Designing a minibinder for a Streptomyces DUF4097 protein

The binder covers a face of neighbouring beta strands on the target, a DUF4097 family beta strand repeat-containing protein from Streptomyces. Alanine, valine and threonine make up much of the middle of this surface, with arginines, aspartates and histidines around them.

Target sequence: MPTSQTLTASTSGPVRAHITSPVGTVTVTIDPALTHATLTVHTPNDDGAFAEAVVNTTLNEAPATGMPSLIADIPEPRSGTNHPGGHSPITVDVRLPGDESAVRLTTNDADLRVHGYLHDLRFTTNSGSLHAEGVHTLAAVTGAGRVEVQRIDHSLDVAVVTGDVSIGAYNGTSCRIHTGTGDISITATPAATGDMEIITRSGHITARGTSSLNEHVTVLQPISP

Starting binder, a helical design of 92 residues: SGYFDAEEREEASEGHLERHVKRLRKLIAKAAKKYPDDPKALVNALFRAMVKVLPKSGTLGRDFLRAMFAVAREGKPPEAIADRFREIVRAR

Folding the sequences together gives this model.
């Protein structure tokens, strides 16, 4: 029998969600019809370390001027000696009202997928990929993993040790993308302004639509053989 | 919009910054000594040091990775990373 817990915000409307989820897969869904943010944590396990992490998940709410903060803590499962090769069997489903909500997610080993439009996204992980449909402001730092975002409307600040970065439509005013190893693809729309800095130590950069930004675009990559 | 900016500014305050730099310098030196001939293992160890020392918001983590990348691109030894990190944070 699986273990599951659903926690609901007490305050209606958009939130700033601070989520710590050491392992697993996190899905954030923006639902304009939703009134209260929810967090559902699930594992197929009915006992043991992962089931305990699900049961001990906490959600606290800090009222603030403007948008309230939600603090979600999914505990790290107690150490086993071997968890080879795979993602943790913990899934986190976060559902947020409106398109003004913000998420800061900190993980050790978790993937993040965002459906809908998120105003501010901060993603920090040792290992894990980011896939997002639309974000106003994005900042991400990963050890290993792909960063794929269809649309950025304001600013983008991404640093990846190993992994590709793909930005479908950049409409912003500030862009910094750095990879150690990995290809970078970004398409700027005619609305893009400001500075763009796109750097890889080992990889290929495809930057499209940047001609109107001219001297404000820096592209540094190794010379290809 | 910077919904998280106030917290991130506090994380980068001068007092916190110097404590971070001091800890990172020690961990970088240890990693460089442990992996003198394995650049990939060194990079992984430096990333783990960053995660251990820096706040989980990610702002200083990005600054650290940029310092690491810059030092490597310039051909400097890994011991230069902590000072470069300080420079990047202060320039923001």

The structures and binding effects described here may be plausible, but all are predictions and none has been measured. Each design is made from, and compared with, the best design so far, and mutations always refer to the binder.

1. With F4M, the modelled interface deteriorates sharply. The binder's Phe4, in helix 1, lies against target His18, Ala102, Val103, Arg104, Asp120 and Arg122. The methionine variant cannot be placed reliably, so its contacts are unknown, but a flexible chain probably fills this site less well than a flat ring.

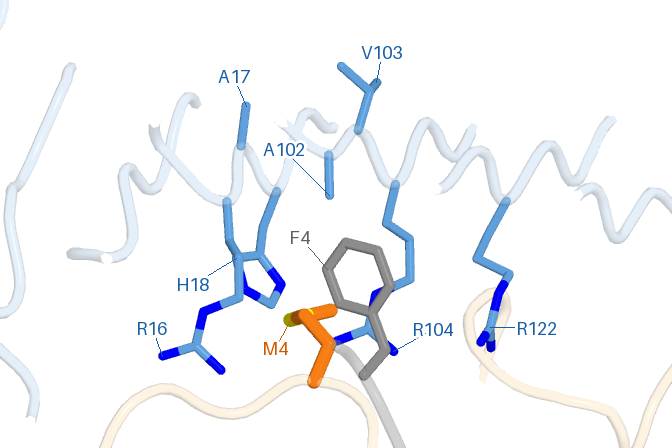
F4M laid onto the earlier design's pose, with the old side chain gray, the new one orange and target residues, including His18, Arg104 and Arg122, blue. Throughout, dashed lines are the polar contacts of just the one model drawn; the description keeps to bonds found in a majority of the models.

2. L65F makes the modelled interface deteriorate. Leu65, in the binder's helix 4, rests on a hydrophobic patch of target Val141, Ala159 and Val161. No dependable pose emerges with phenylalanine, which is also hydrophobic but may be too bulky here.

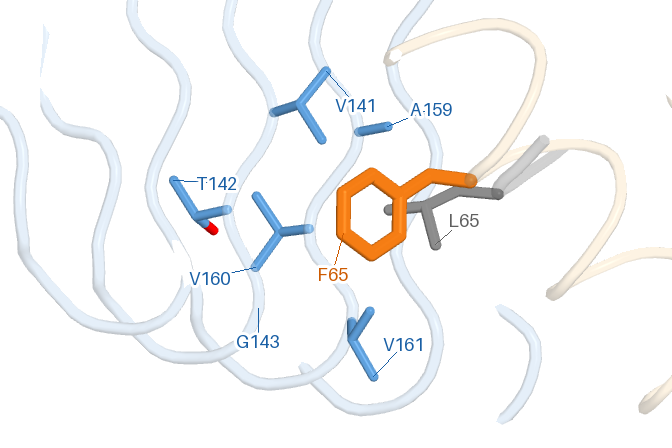
L65F beside target Val141, Ala159 and Val161.

3. E11Q causes a large deterioration of the modelled interface. Glu11, in the binder's helix 1, only grazes target Arg104, and the variant's placement is uncertain. Losing a negative charge near that arginine may matter, though so faint a contact hardly explains the size of the effect.

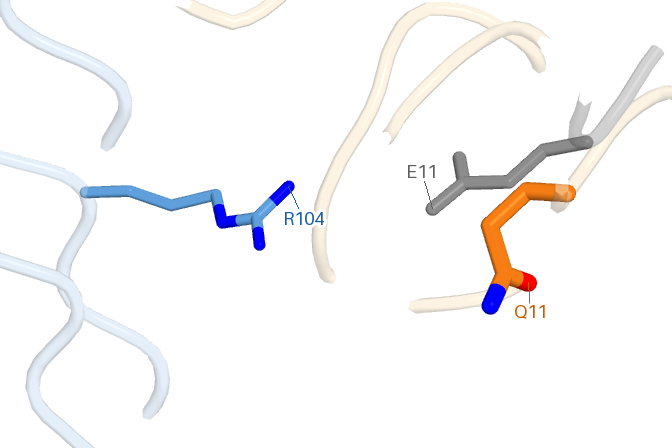
E11Q near target Arg104.

4. A72S leaves the modelled interface essentially unchanged. In binder helix 4, Ala72 touches target Arg201, and serine hydrogen-bonds to it instead. Binder Glu8 gains a salt bridge to target Arg104, while binder Phe47 loses contact with target Thr125. The changes seem to cancel, and alanine stays.

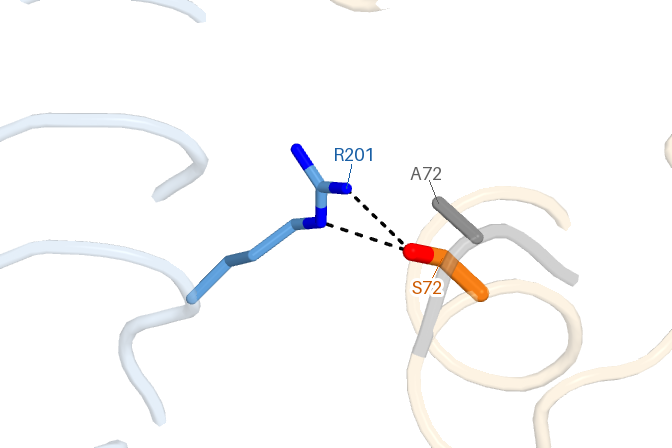
A72S next to target Arg201.

5. Under F4I, the modelled interface deteriorates severely. Isoleucine replaces the ring lying among target His18, Arg104 and Arg122, and yields no trustworthy pose. Together with methionine, this suggests that hydrophobicity alone is not enough at this position.

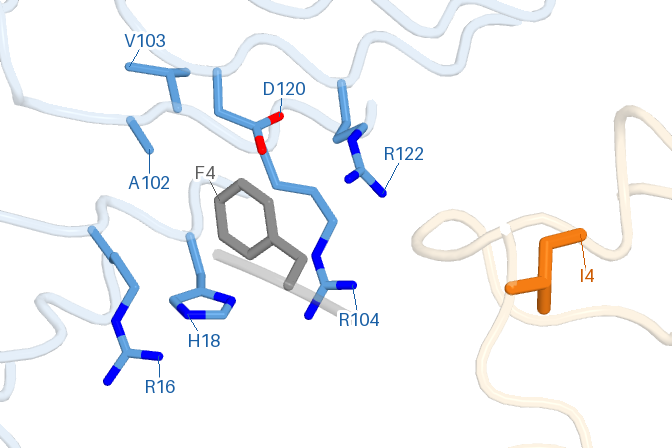
F4I laid onto the earlier design's pose, among target His18, Ala102, Arg104 and Arg122.

6. D5L also makes the modelled interface deteriorate. Asp5, in binder helix 1, forms a salt bridge with target Arg122. The variant's contacts are unresolved, but leucine cannot supply that charge pairing, which is the likely cost.

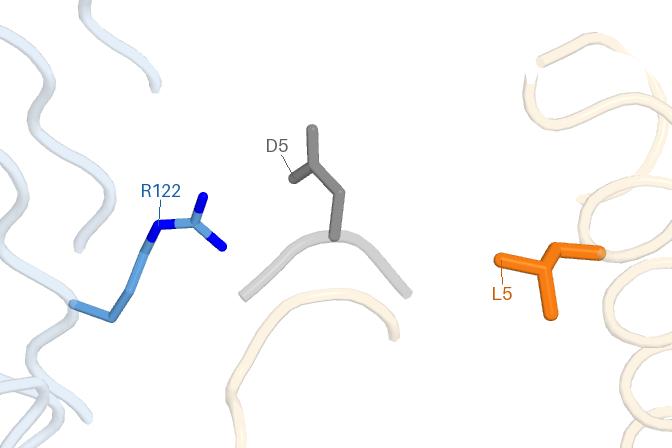
D5L laid onto the earlier design's pose, beside target Arg122.

7. With T59L, the modelled interface deteriorates. Thr59, in binder helix 4, has only marginal contact with target Arg122, and the leucine variant has no reliable placement. The contacts leave this result unexplained.

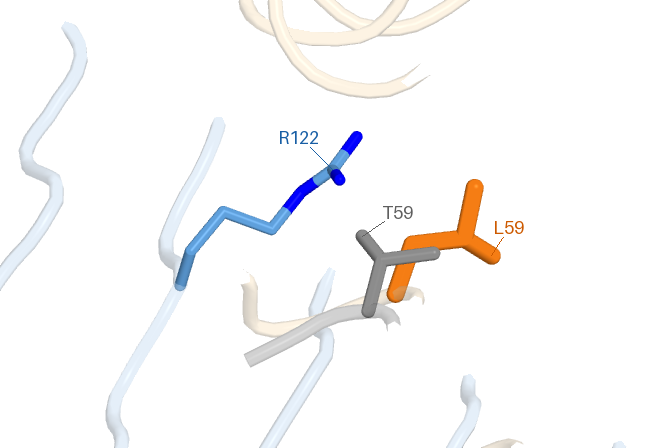
T59L near target Arg122.

8. F4H brings a steep deterioration of the modelled interface. Histidine keeps a flat ring for the site between target His18 and Arg122, but it is smaller and more polar, and its pose is uncertain. All three replacements point to a need for a ring that is both large and nonpolar.

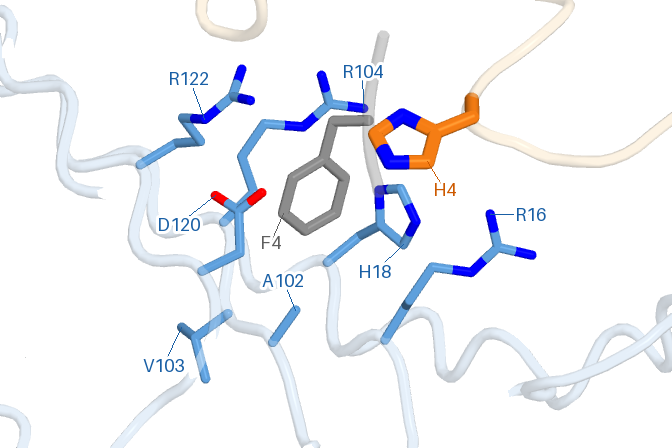
F4H laid onto the earlier design's pose, among target His18, Arg104, Asp120 and Arg122.

9. After L65E, the modelled interface deteriorates greatly. There is no convincing pose, but the original arrangement would put a carboxylate against target Val141, Ala159 and Val161, with little to compensate for the water it sheds. This patch appears to tolerate charge even less than the bulk of phenylalanine.

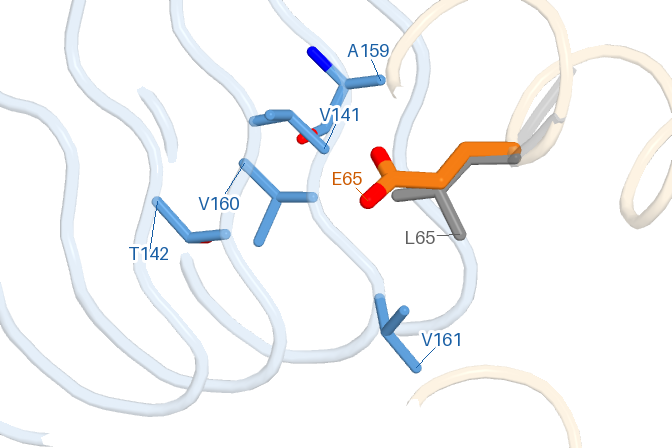
L65E laid onto the earlier design's pose, over target Val141, Ala159 and Val161.

10. R62I improves the modelled interface and is carried forward. Arg62, in binder helix 4, lies across target Ala139, Ala140, Val141 and Ala159 and forms a salt bridge with Asp157, but it also sits near the target's positive Arg122. Isoleucine gives up the bridge and that repulsion while still touching target Ala139, Ala140, Val141 and Asp157, a mostly nonpolar spot that probably suits it better. Nearby, binder Met50 now meets target Thr124 and Val141, the backbone hydrogen bond to target Thr106 passes from binder Lys56 to Pro55, and binder Ser57 leaves target Arg104.

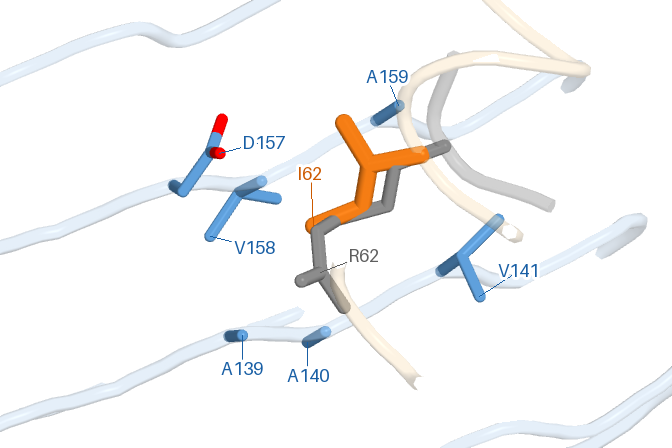
R62I against target Ala139, Ala140, Val141 and Asp157.

11. With G2Y, the modelled interface deteriorates. Gly2, in the binder's opening loop, just brushes target Asp120 and Arg122. The tyrosine variant cannot be positioned with confidence; the loop may need glycine's flexibility or lack room for a ring.

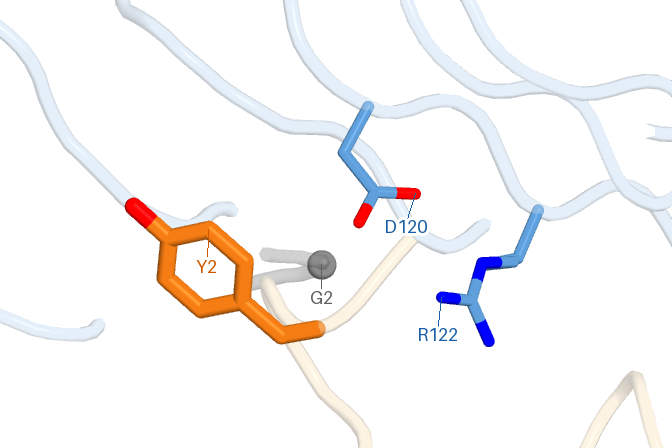
G2Y laid onto the earlier design's pose, near target Asp120 and Arg122.

12. R73D improves the modelled interface greatly and joins R62I in the best design so far. Arg73, in binder helix 4, scarcely reaches target His178 and Arg201. Aspartate forms a salt bridge with that arginine, and binder Phe69 now rests against it too, although binder Met50 loses target Thr124. Turning a like charge into a complementary one is the likely source of the gain.

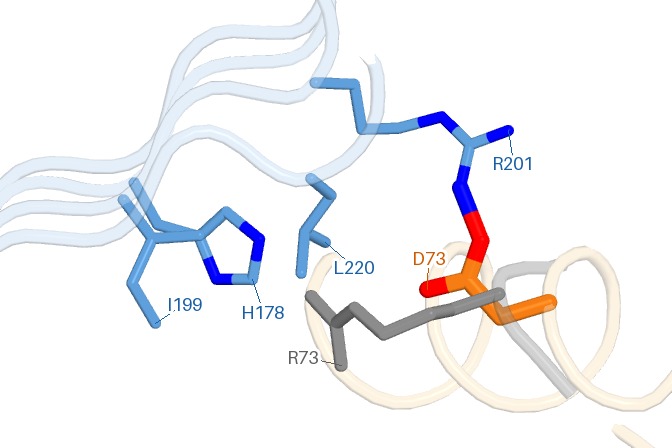
R73D with target His178 and Arg201.

13. G58T yields a large improvement in the modelled interface and is kept. Gly58, early in binder helix 4, makes little contact with target Thr124 and Val141. Threonine hydrogen-bonds to target Thr124 and sits against Arg122, Ala139 and Ala140. It seems to fill a small gap, with a hydroxyl and a methyl group that suit this partly polar surface.

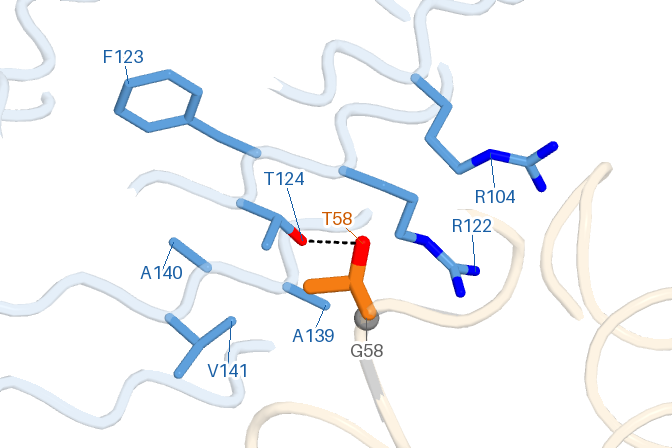
G58T among target Arg122, Thr124, Ala139 and Ala140.

14. With P55H, the modelled interface holds steady. Pro55, in the binder loop before helix 4, makes a backbone hydrogen bond to target Thr106. Histidine retains it and adds packing there, and binder Val51 reaches target Thr125. These additions bring no clear predicted benefit, so proline remains.

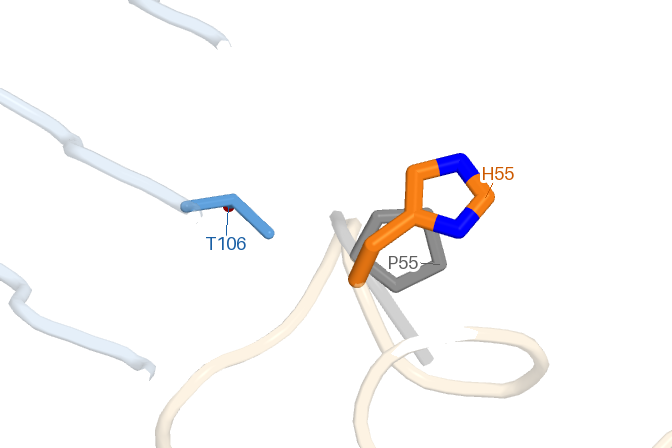
P55H beside target Thr106.

15. I62K makes the modelled interface deteriorate. Lysine restores the salt bridge to target Asp157 but loses isoleucine's contact with target Ala139, and binder Arg66 takes over from Phe69 at target His178. Both arginine and lysine make that bridge and both trail isoleucine, which suggests that compact hydrophobic packing is worth more here than a long, positive side chain.

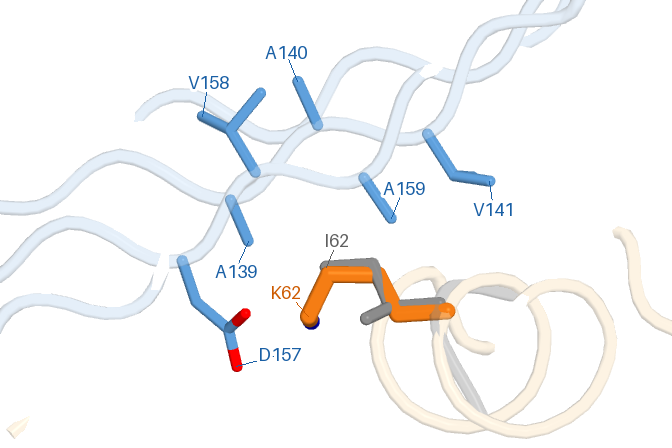
I62K with target Ala139, Val141, Asp157 and Ala159.

16. With G61F, the modelled interface deteriorates markedly. Gly61, in binder helix 4, hardly meets target Val141, whereas phenylalanine presses on both it and target Thr124. Binder helix 1 rearranges its contacts with target Arg16 and Arg104, while in helix 3, Asn44 loses its hydrogen bond to target Asn126 and Arg48 its salt bridge to target Asp109. The ring may act as a wedge that shifts the whole binder.

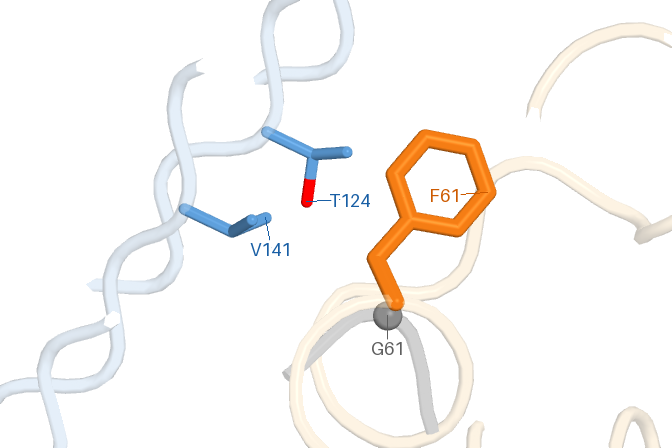
G61F over target Thr124 and Val141.

17. F47G improves the modelled interface and is carried forward. Phe47, in binder helix 3, covers target Asn126, Val141, Thr142, Gly143 and Val161, while glycine only skims Asn126. However, binder Arg48 and Val51 now lie against target Asn126, and Val51 also reaches target Thr125, though binder Thr58 loses target Arg122. Removing the ring may let the helix settle more comfortably on the target.

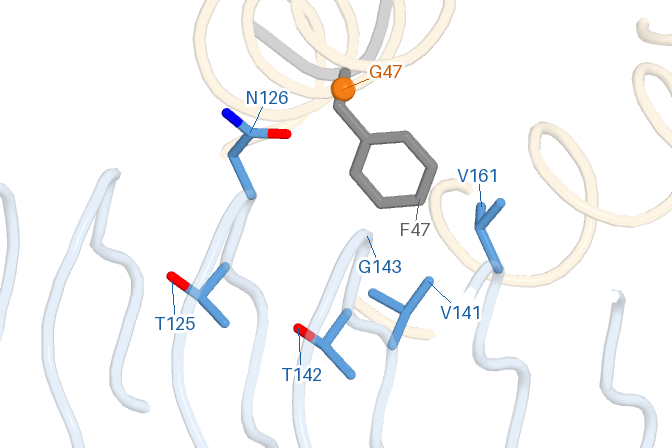
F47G near target Thr125, Asn126, Val141 and Val161.

18. P55T leaves the modelled interface about where it was and is not kept. Like histidine, threonine preserves the backbone hydrogen bond to target Thr106 and adds packing there. Binder Val51 gains target Asn108, while binder Arg92 loses both its salt bridge to target Asp157 and its proximity to the target's positive Arg176. Position 55 appears to contribute mainly through its backbone.

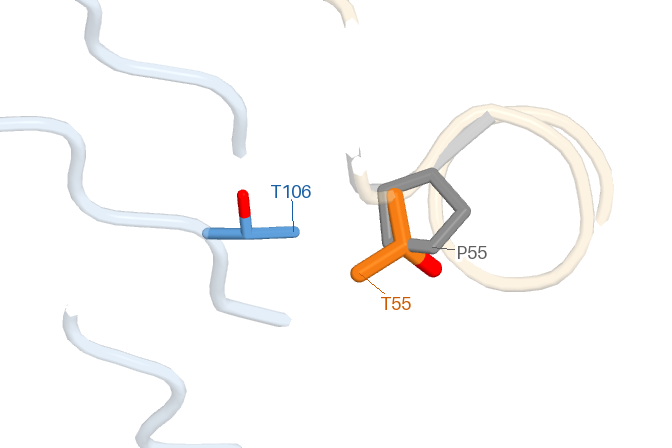
P55T beside target Thr106.

The best design overall is design 17, carrying F47G+G58T+R62I+R73D. Its modelled interface is greatly improved over the start and is predicted with confidence.

Final sequence: SGYFDAEEREEASEGHLERHVKRLRKLIAKAAKKYPDDPKALVNALGRAMVKVLPKSTTLGIDFLRAMFAVADEGKPPEAIADRFREIVRAR

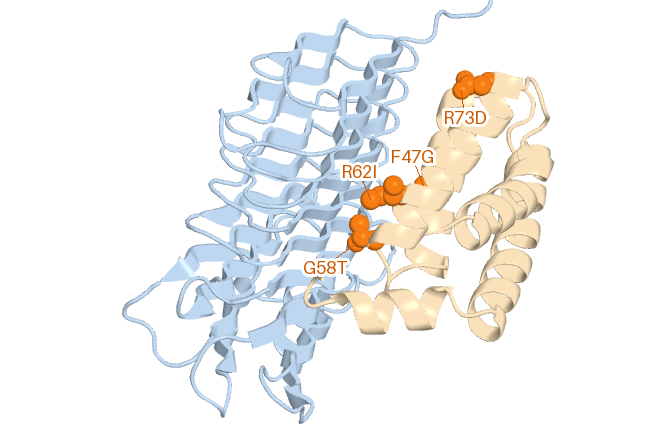
The final complex, with the target pale blue, the binder pale orange and the side chains that differ from the start as orange spheres.

So what does this target want? At one end, the predictions favor phenylalanine at binder position 4, with Tyr3 packed alongside and acidic residues at 5, 7 and 8 pairing with target Arg104 and Arg122. Glutamate is also preferred to glutamine at binder position 11. In the middle, they favor medium-sized aliphatic side chains, binder Ile62 and Leu65, over the target's alanines and valines, with binder Thr58 hydrogen-bonding to target Thr124. At the far end, binder Phe69 provides packing and Asp73 complements target Arg201.

The predictions argue against replacing the binder's Phe4, removing the acids at 5 or 11, or placing positive charge at 62 or 73 or negative charge at 65. They also favor restraint with bulk: glycine does better than the aromatic residue tried at each of 2, 47 and 61, threonine better than leucine at 59, and leucine better than phenylalanine at 65.